Interviewer: The target is an SRPBCC domain-containing protein from Pseudomonadota, with the sequence MVATTSAAVQRNERTVVITRVFDAPRELVWKAWTDPRHVAQWWGPQGFTNPVCEMDVRPGGALRIVMRAPDGAEHPMRGVFREILEPERLVFIAVAEDENGSPLLEALTTVTFAEQGGKTKLNVHARAVGLAVVAERMLEGMQAGWTQSLERLEAHMAGA

The starting design is a 63-residue minibinder: VRYRSDRQRESVEAYRAFFVEELGFDDEELLDAPFEELLEDYPGDELNPYELARIYAVLRAAR

Computed backbone of the complex, before any changes:
Amino acid sequence: MVATTSAAVQRNERTVVITRVFDAPRELVWKAWTDPRHVAQWWGPQGFTNPVCEMDVRPGGALRIVMRAPDGAEHPMRGVFREILEPERLVFIAVAEDENGSPLLEALTTVTFAEQGGKTKLNVHARAVGLAVVAERMLEGMQAGWTQSLERLEAHMAGA
Amino acid sequence: VRYRSDRQRESVEAYRAFFVEELGFDDEELLDAPFEELLEDYPGDELNPYELARIYAVLRAAR
Repeated sequence: MVATTSAAVQRNERTVVITRVFDAPRELVWKAWTDPRHVAQWWGPQGFTNPVCEMDVRPGGALRIVMRAPDGAEHPMRGVFREILEPERLVFIAVAEDENGSPLLEALTTVTFAEQGGKTKLNVHARAVGLAVVAERMLEGMQAGWTQSLERLEAHMAGA
Repeated sequence: VRYRSDRQRESVEAYRAFFVEELGFDDEELLDAPFEELLEDYPGDELNPYELARIYAVLRAAR
């Protein structure tokens, strides 16, 4: 086994797993994840807006989100839904792109929604692989990015 | 604070303004934060979403 090859693969990959309980019925949390009008309100780190949010929520359906940063820069991603088991499981793969459409990072995201006493226990499992040199710093920020996005979802569900 | 370009300066200033105006940070919270470290290590004129998320996480943890 060549240790150098293994180390490069390890640096080029990151897995984030977050579990969070939402004070809302599972069907409402599911809708917040699968209706682009909702997703556009909470997707992304603090400070980002989503001027493009297109979702064809079915196996093989397209996903396209463009995030806009506070400085006006836009960050596109494109993907495809792999599994849809309403209201309990959503799987999609997406590629974050640079401004020219070149791939930066690819992630496979699995979201599960479990009922918990009238609330929803959400699990996000995101496994990402860097496709460009800059992706190393992107992978370092994935935990923070997902944490902030789920905080925004919680505020969205509360009507805040 | 040393900027490598006008675009980098504008980007950093927009993010600082957002943190102060919308997230309630004050300038003191931002002076000792990763903004200066980001400027030293920042390879381009704009931050990507993950870099900004990391900066916010660091600033918030320091409160």

Where do they meet?

Designer: The binder's helix 4 lies against the target's P45–F48 loop and its helical stretch from R137 to E151, while helix 1 rests on the target's P70 and D71. Structures and outcomes alike come from a prediction model, with nothing measured in a lab.

Interviewer: What happens with the binder mutations E46Q and Y50E?

Designer: This variant scores far below the starting design, its parent. Y50 lies on the target's M138, G141 and M142, and E46 touches its A73, near the like-charged E99. The variant has no reliable placement. A carboxylate probably suits that nonpolar patch poorly, though either mutation could contribute.

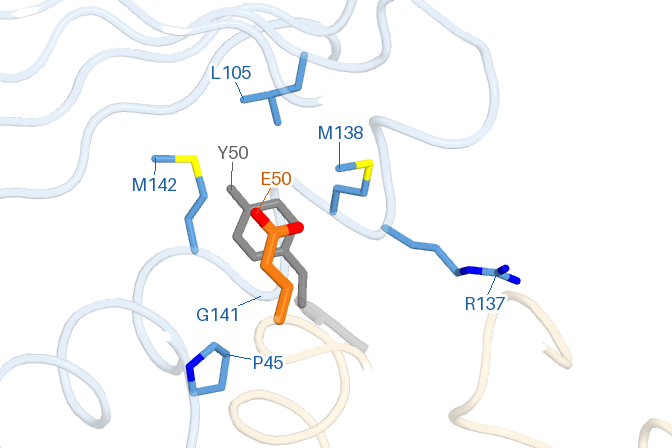
Y50E near the target's M138, G141 and M142, overlaid on the parent's pose, with the old side chain gray, the new one orange and target residues blue. These views use one predicted model apiece and draw its polar contacts as dashes; some don't hold up in repeat predictions, and the text doesn't count them.

Interviewer: And D41K with Y50W?

Designer: It is a much poorer predicted binder, with an uncertain position. The parent's D41 makes a backbone hydrogen bond with the target's R137. Lysine may repel that arginine, or tryptophan may be too bulky for Y50's site.

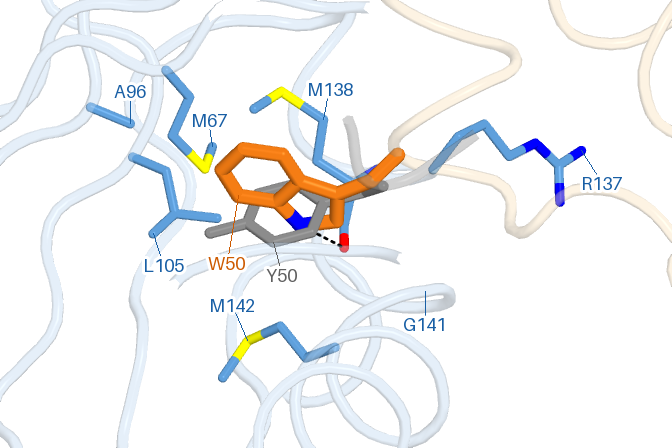
Y50W by the target's M138, G141 and M142.

Interviewer: How about Y15K and L23M?

Designer: They are predicted to impair binding. Y15 covers the target's P70 and D71, while L23 only grazes its Q46. No clear pose emerges, and losing a ring against proline is my guess at the cause.

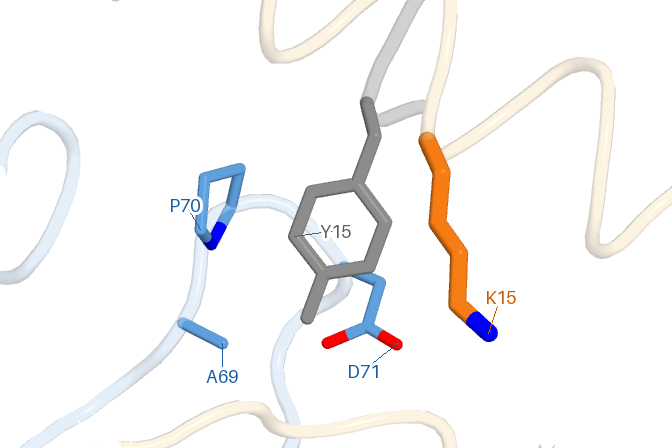
Y15K near the target's P70 and D71, overlaid on the parent's pose.

Interviewer: What do N48R and L52Y do?

Designer: The variant is predicted to bind more tightly and becomes the parent. N48 hardly reaches the target, whereas arginine lies against the target's H75, L104 and M138. Y52 keeps leucine's contact with the target's F48, adds P45 and Q46, and hydrogen-bonds to Q46's backbone. The binder's Y50 also gains the target's G145. Longer reach plausibly helps at both positions, but the credit can't be divided.

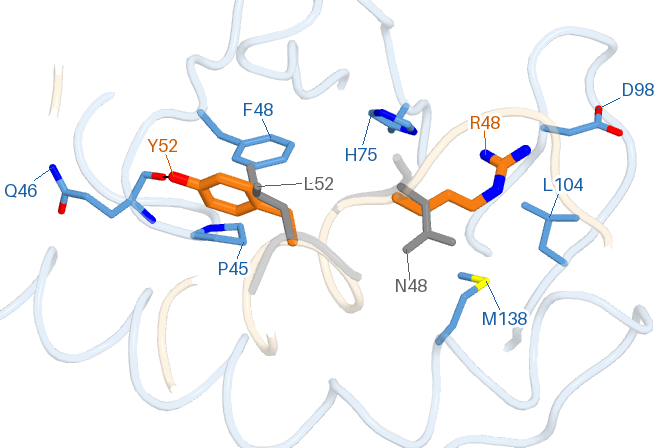
N48R and L52Y among the target's P45, Q46, F48, H75, L104 and M138.

Interviewer: What about F18M with P49H?

Designer: That pair scores far below the new parent, and the model can't settle on a pose. F18 lies over the target's G47 and P70, and P49 nestles among its P45, F48, M67 and H75. Histidine may crowd that spot, and flexible methionine may replace a flat ring poorly.

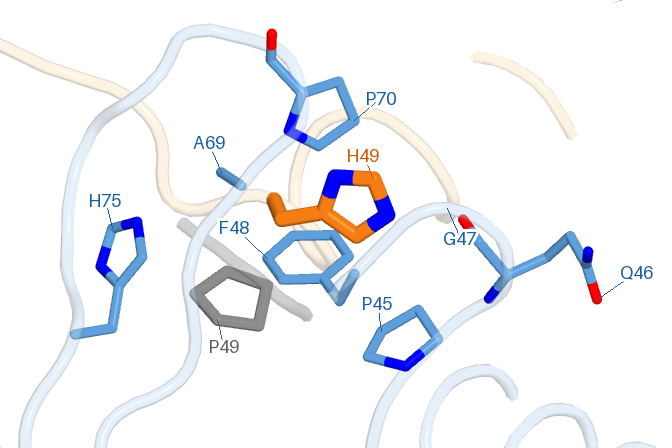
P49H near the target's P45, F48 and H75, overlaid on the parent's pose.

Interviewer: And Y42L with Y52I?

Designer: Binding is predicted to be much weaker, with no dependable pose. In the parent, Y42 leans on the target's R137 and Y52 on its P45, Q46 and F48. Isoleucine has no hydroxyl for the bond to Q46's backbone, which may be part of the reason.

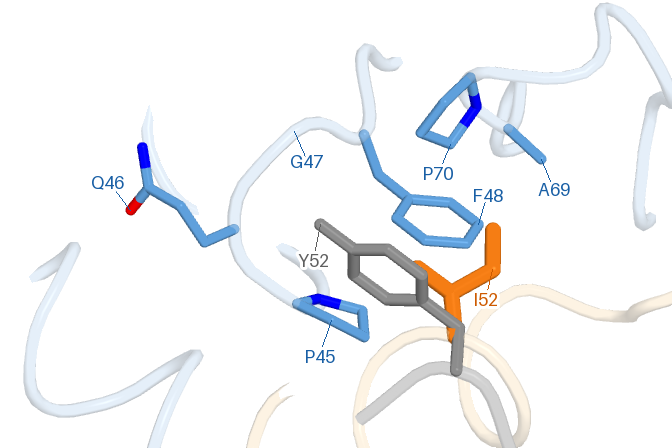
Y52I near the target's P45, Q46 and F48, overlaid on the parent's pose.

Interviewer: How do R7L and Y56E fare?

Designer: They give a far poorer predicted binder, whose placement is unresolved. R7 has no consistent target contact in this parent, while Y56 rests on the target's Q46 and Q148. Losing that ring is the more obvious suspect, though it isn't tested alone.

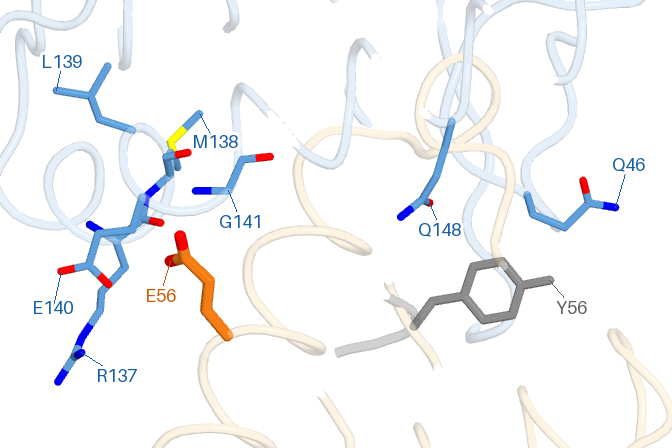
Y56E near the target's Q46 and Q148, overlaid on the parent's pose.

Interviewer: What does R54S do by itself?

Designer: It is predicted to impair binding severely. R54 forms a salt bridge with the target's E140, despite the positive R137 nearby. Serine is short and neutral, so losing that reach and charge may explain why the pose becomes uncertain.

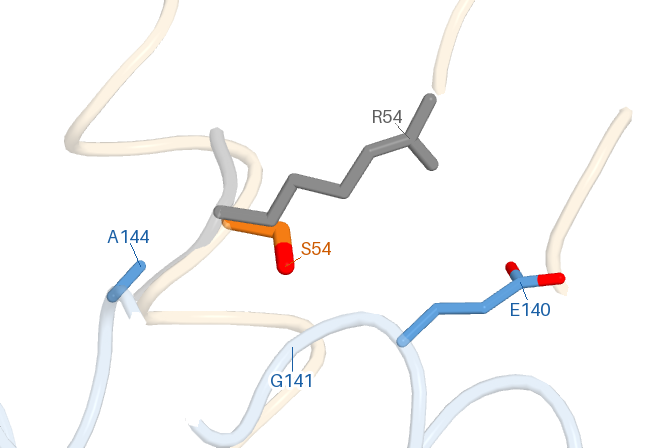
R54S by the target's E140, G141 and A144.

Interviewer: And Y50W together with A53I?

Designer: This scores far below the parent and lacks a trustworthy pose. Y50 spans the target's M138, G141, M142 and G145. A53 fits against its P45 and A144, with a backbone hydrogen bond to Q148. Both replacements add bulk where room seems scarce.

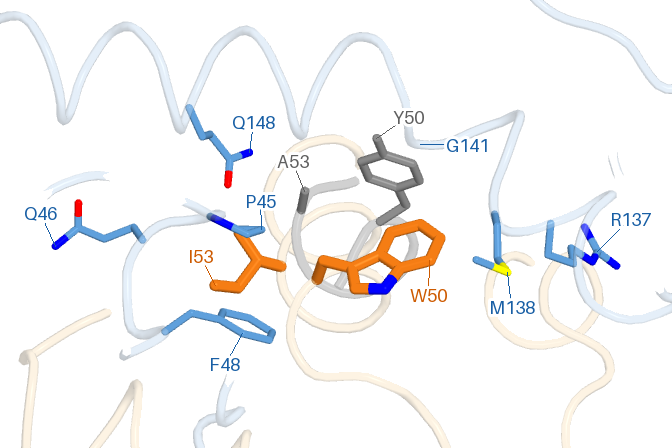
Y50W and A53I near the target's P45, M138, G141 and Q148, overlaid on the parent's pose.

Interviewer: What about F18A and A57G?

Designer: The variant is predicted to bind far more weakly, in no definite position. Alanine removes the ring lying on the target's G47 and P70, while A57 merely brushes its A144 and Q148. The larger contact loss is at F18, but the two effects aren't separated.

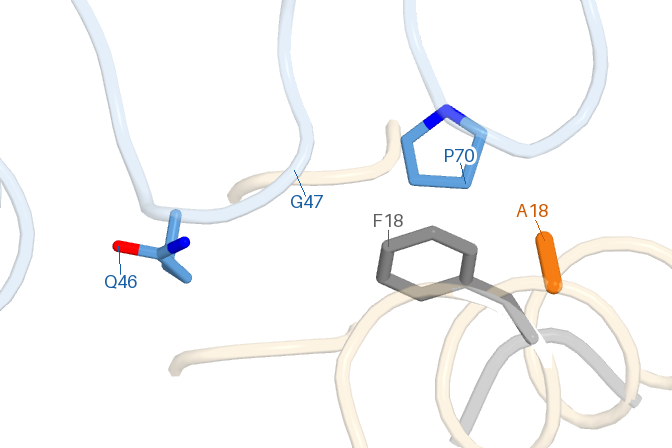
F18A near the target's G47 and P70, overlaid on the parent's pose.

Interviewer: And P49K?

Designer: Predicted binding is greatly impaired, and the pose is no longer reliable. Compact proline sits among the target's P45, F48, M67 and H75. A long, charged lysine probably fits that largely nonpolar hollow badly, and proline's rigidity at the start of helix 4 may matter too.

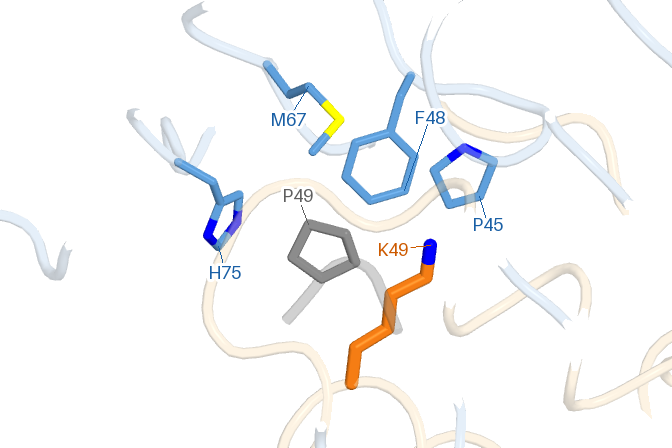
P49K among the target's P45, F48, M67 and H75, overlaid on the parent's pose.

Interviewer: What comes of Y42R?

Designer: It is a better predicted binder and takes over as parent. Tyrosine touches the target's R137, whereas arginine lies on its V134, presumably through its hydrocarbon stem. Elsewhere, the binder's L38 meets the target's R137, E46 meets its A73, and R7 hydrogen-bonds to its D71 backbone. The gain may come from this wider settling.

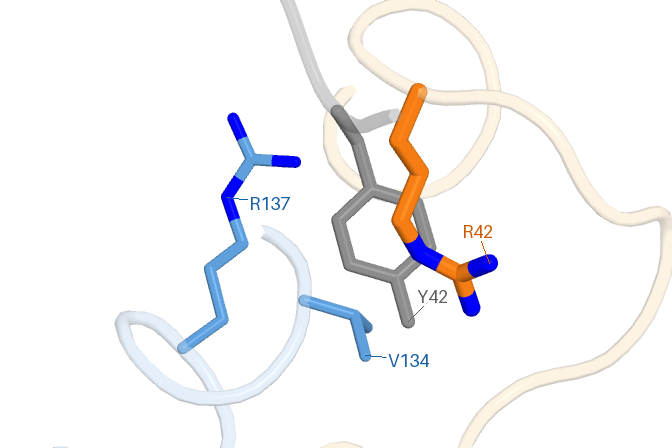
Y42R by the target's V134 and R137.

Interviewer: How does R54W do on that parent?

Designer: It scores far below it. Arginine rests against the target's E140, while tryptophan only skims its G141 and A144. The binder's L38 also loses the target's R137, and R48 loses its L104, suggesting that the big ring unsettles the fit.

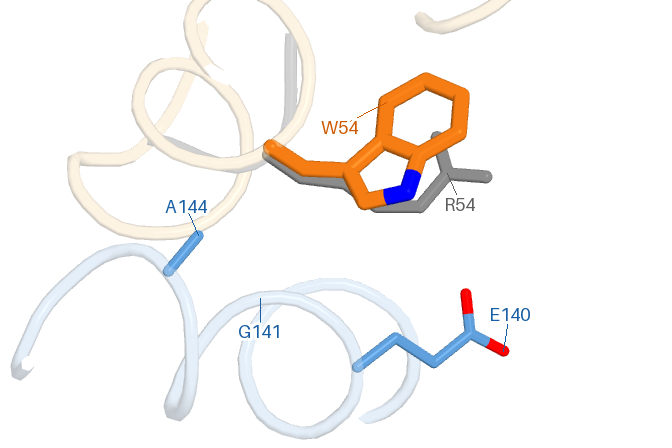
R54W by the target's E140, G141 and A144.

Interviewer: And R7K with A53S?

Designer: They make a much poorer predicted binder, with no firm placement. R7 now has both a salt bridge and a backbone hydrogen bond to the target's D71. Lysine keeps the charge but may miss that geometry, and serine brings a hydroxyl to the target's nonpolar P45 and A144.

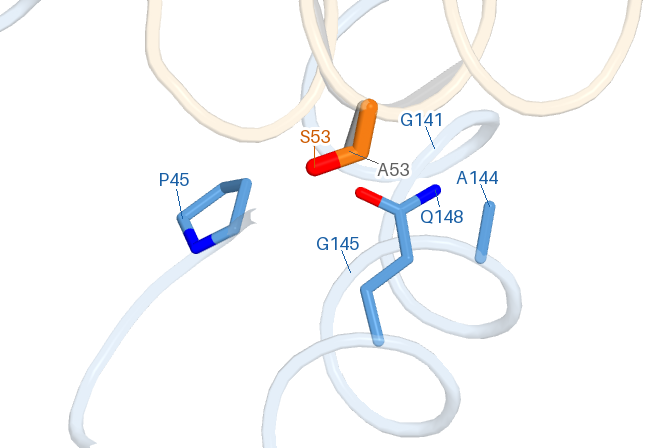
A53S by the target's P45, A144 and Q148.

Interviewer: What about Y15H?

Designer: The variant is predicted to bind much more weakly, and its pose is unclear. Histidine's smaller, more polar ring probably covers the target's P70 and D71 less well than tyrosine does.

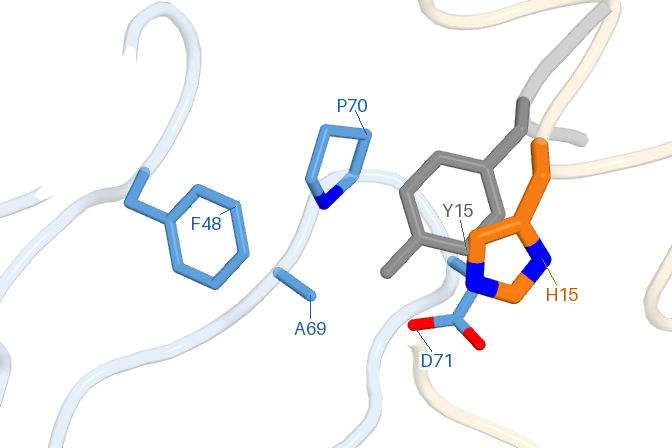
Y15H near the target's P70 and D71, overlaid on the parent's pose.

Interviewer: And R54W combined with A57G?

Designer: Together they are predicted to improve binding, and both are kept. Position 54 trades contact with the target's E140 for a ring seated on its G141. G57 still grazes the target's Q148 but no longer its A144, and the binder's P49 loses the target's P45. Since R54W alone scores far below the same parent, A57G makes the difference in this pairing. Removing a methyl about one helical turn away may let the tryptophan settle.

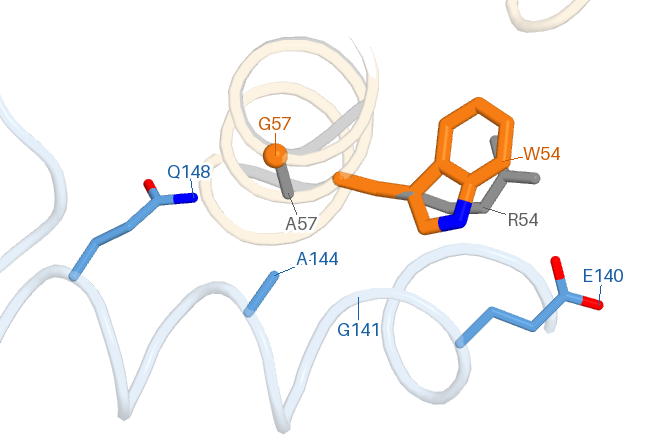
R54W and A57G by the target's E140, G141, A144 and Q148.

Interviewer: Which design is best overall?

Designer: That one, carrying Y42R, N48R, L52Y, R54W and A57G. It scores far above the start, with a confidently modelled interface. Its sequence is VRYRSDRQRESVEAYRAFFVEELGFDDEELLDAPFEELLEDRPGDELRPYEYAWIYGVLRAAR

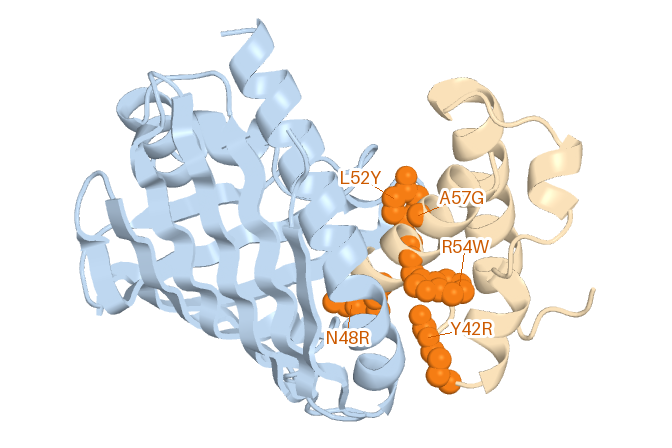
The final complex, with the target pale blue, the binder pale orange and side chains that differ from the start as orange spheres.

Interviewer: So what does this target want from a binder?

Designer: The predictions favor a close-fitting helix 4. That means compact P49 by the target's F48 and M67, small A53 by its P45 and A144, and tyrosines at 50, 52 and 56, facing its M138–G145 patch, P45–F48 loop and Q148 respectively. Around this core, they favor the binder's R42 and R48 reaching the target's V134 and H75. On helix 1, they favor rings at 15 and 18 over the target's P70, with R7 pairing with its D71.

They argue against lysine at 49, histidine at 15 and serine at 54. Paired mutations also caution, less conclusively, against charge or extra bulk at 50, enlarging 53, and removing the rings at 18, 52 or 56. At 54, tryptophan is favored with glycine at 57, while arginine is the best tested choice when alanine stays there.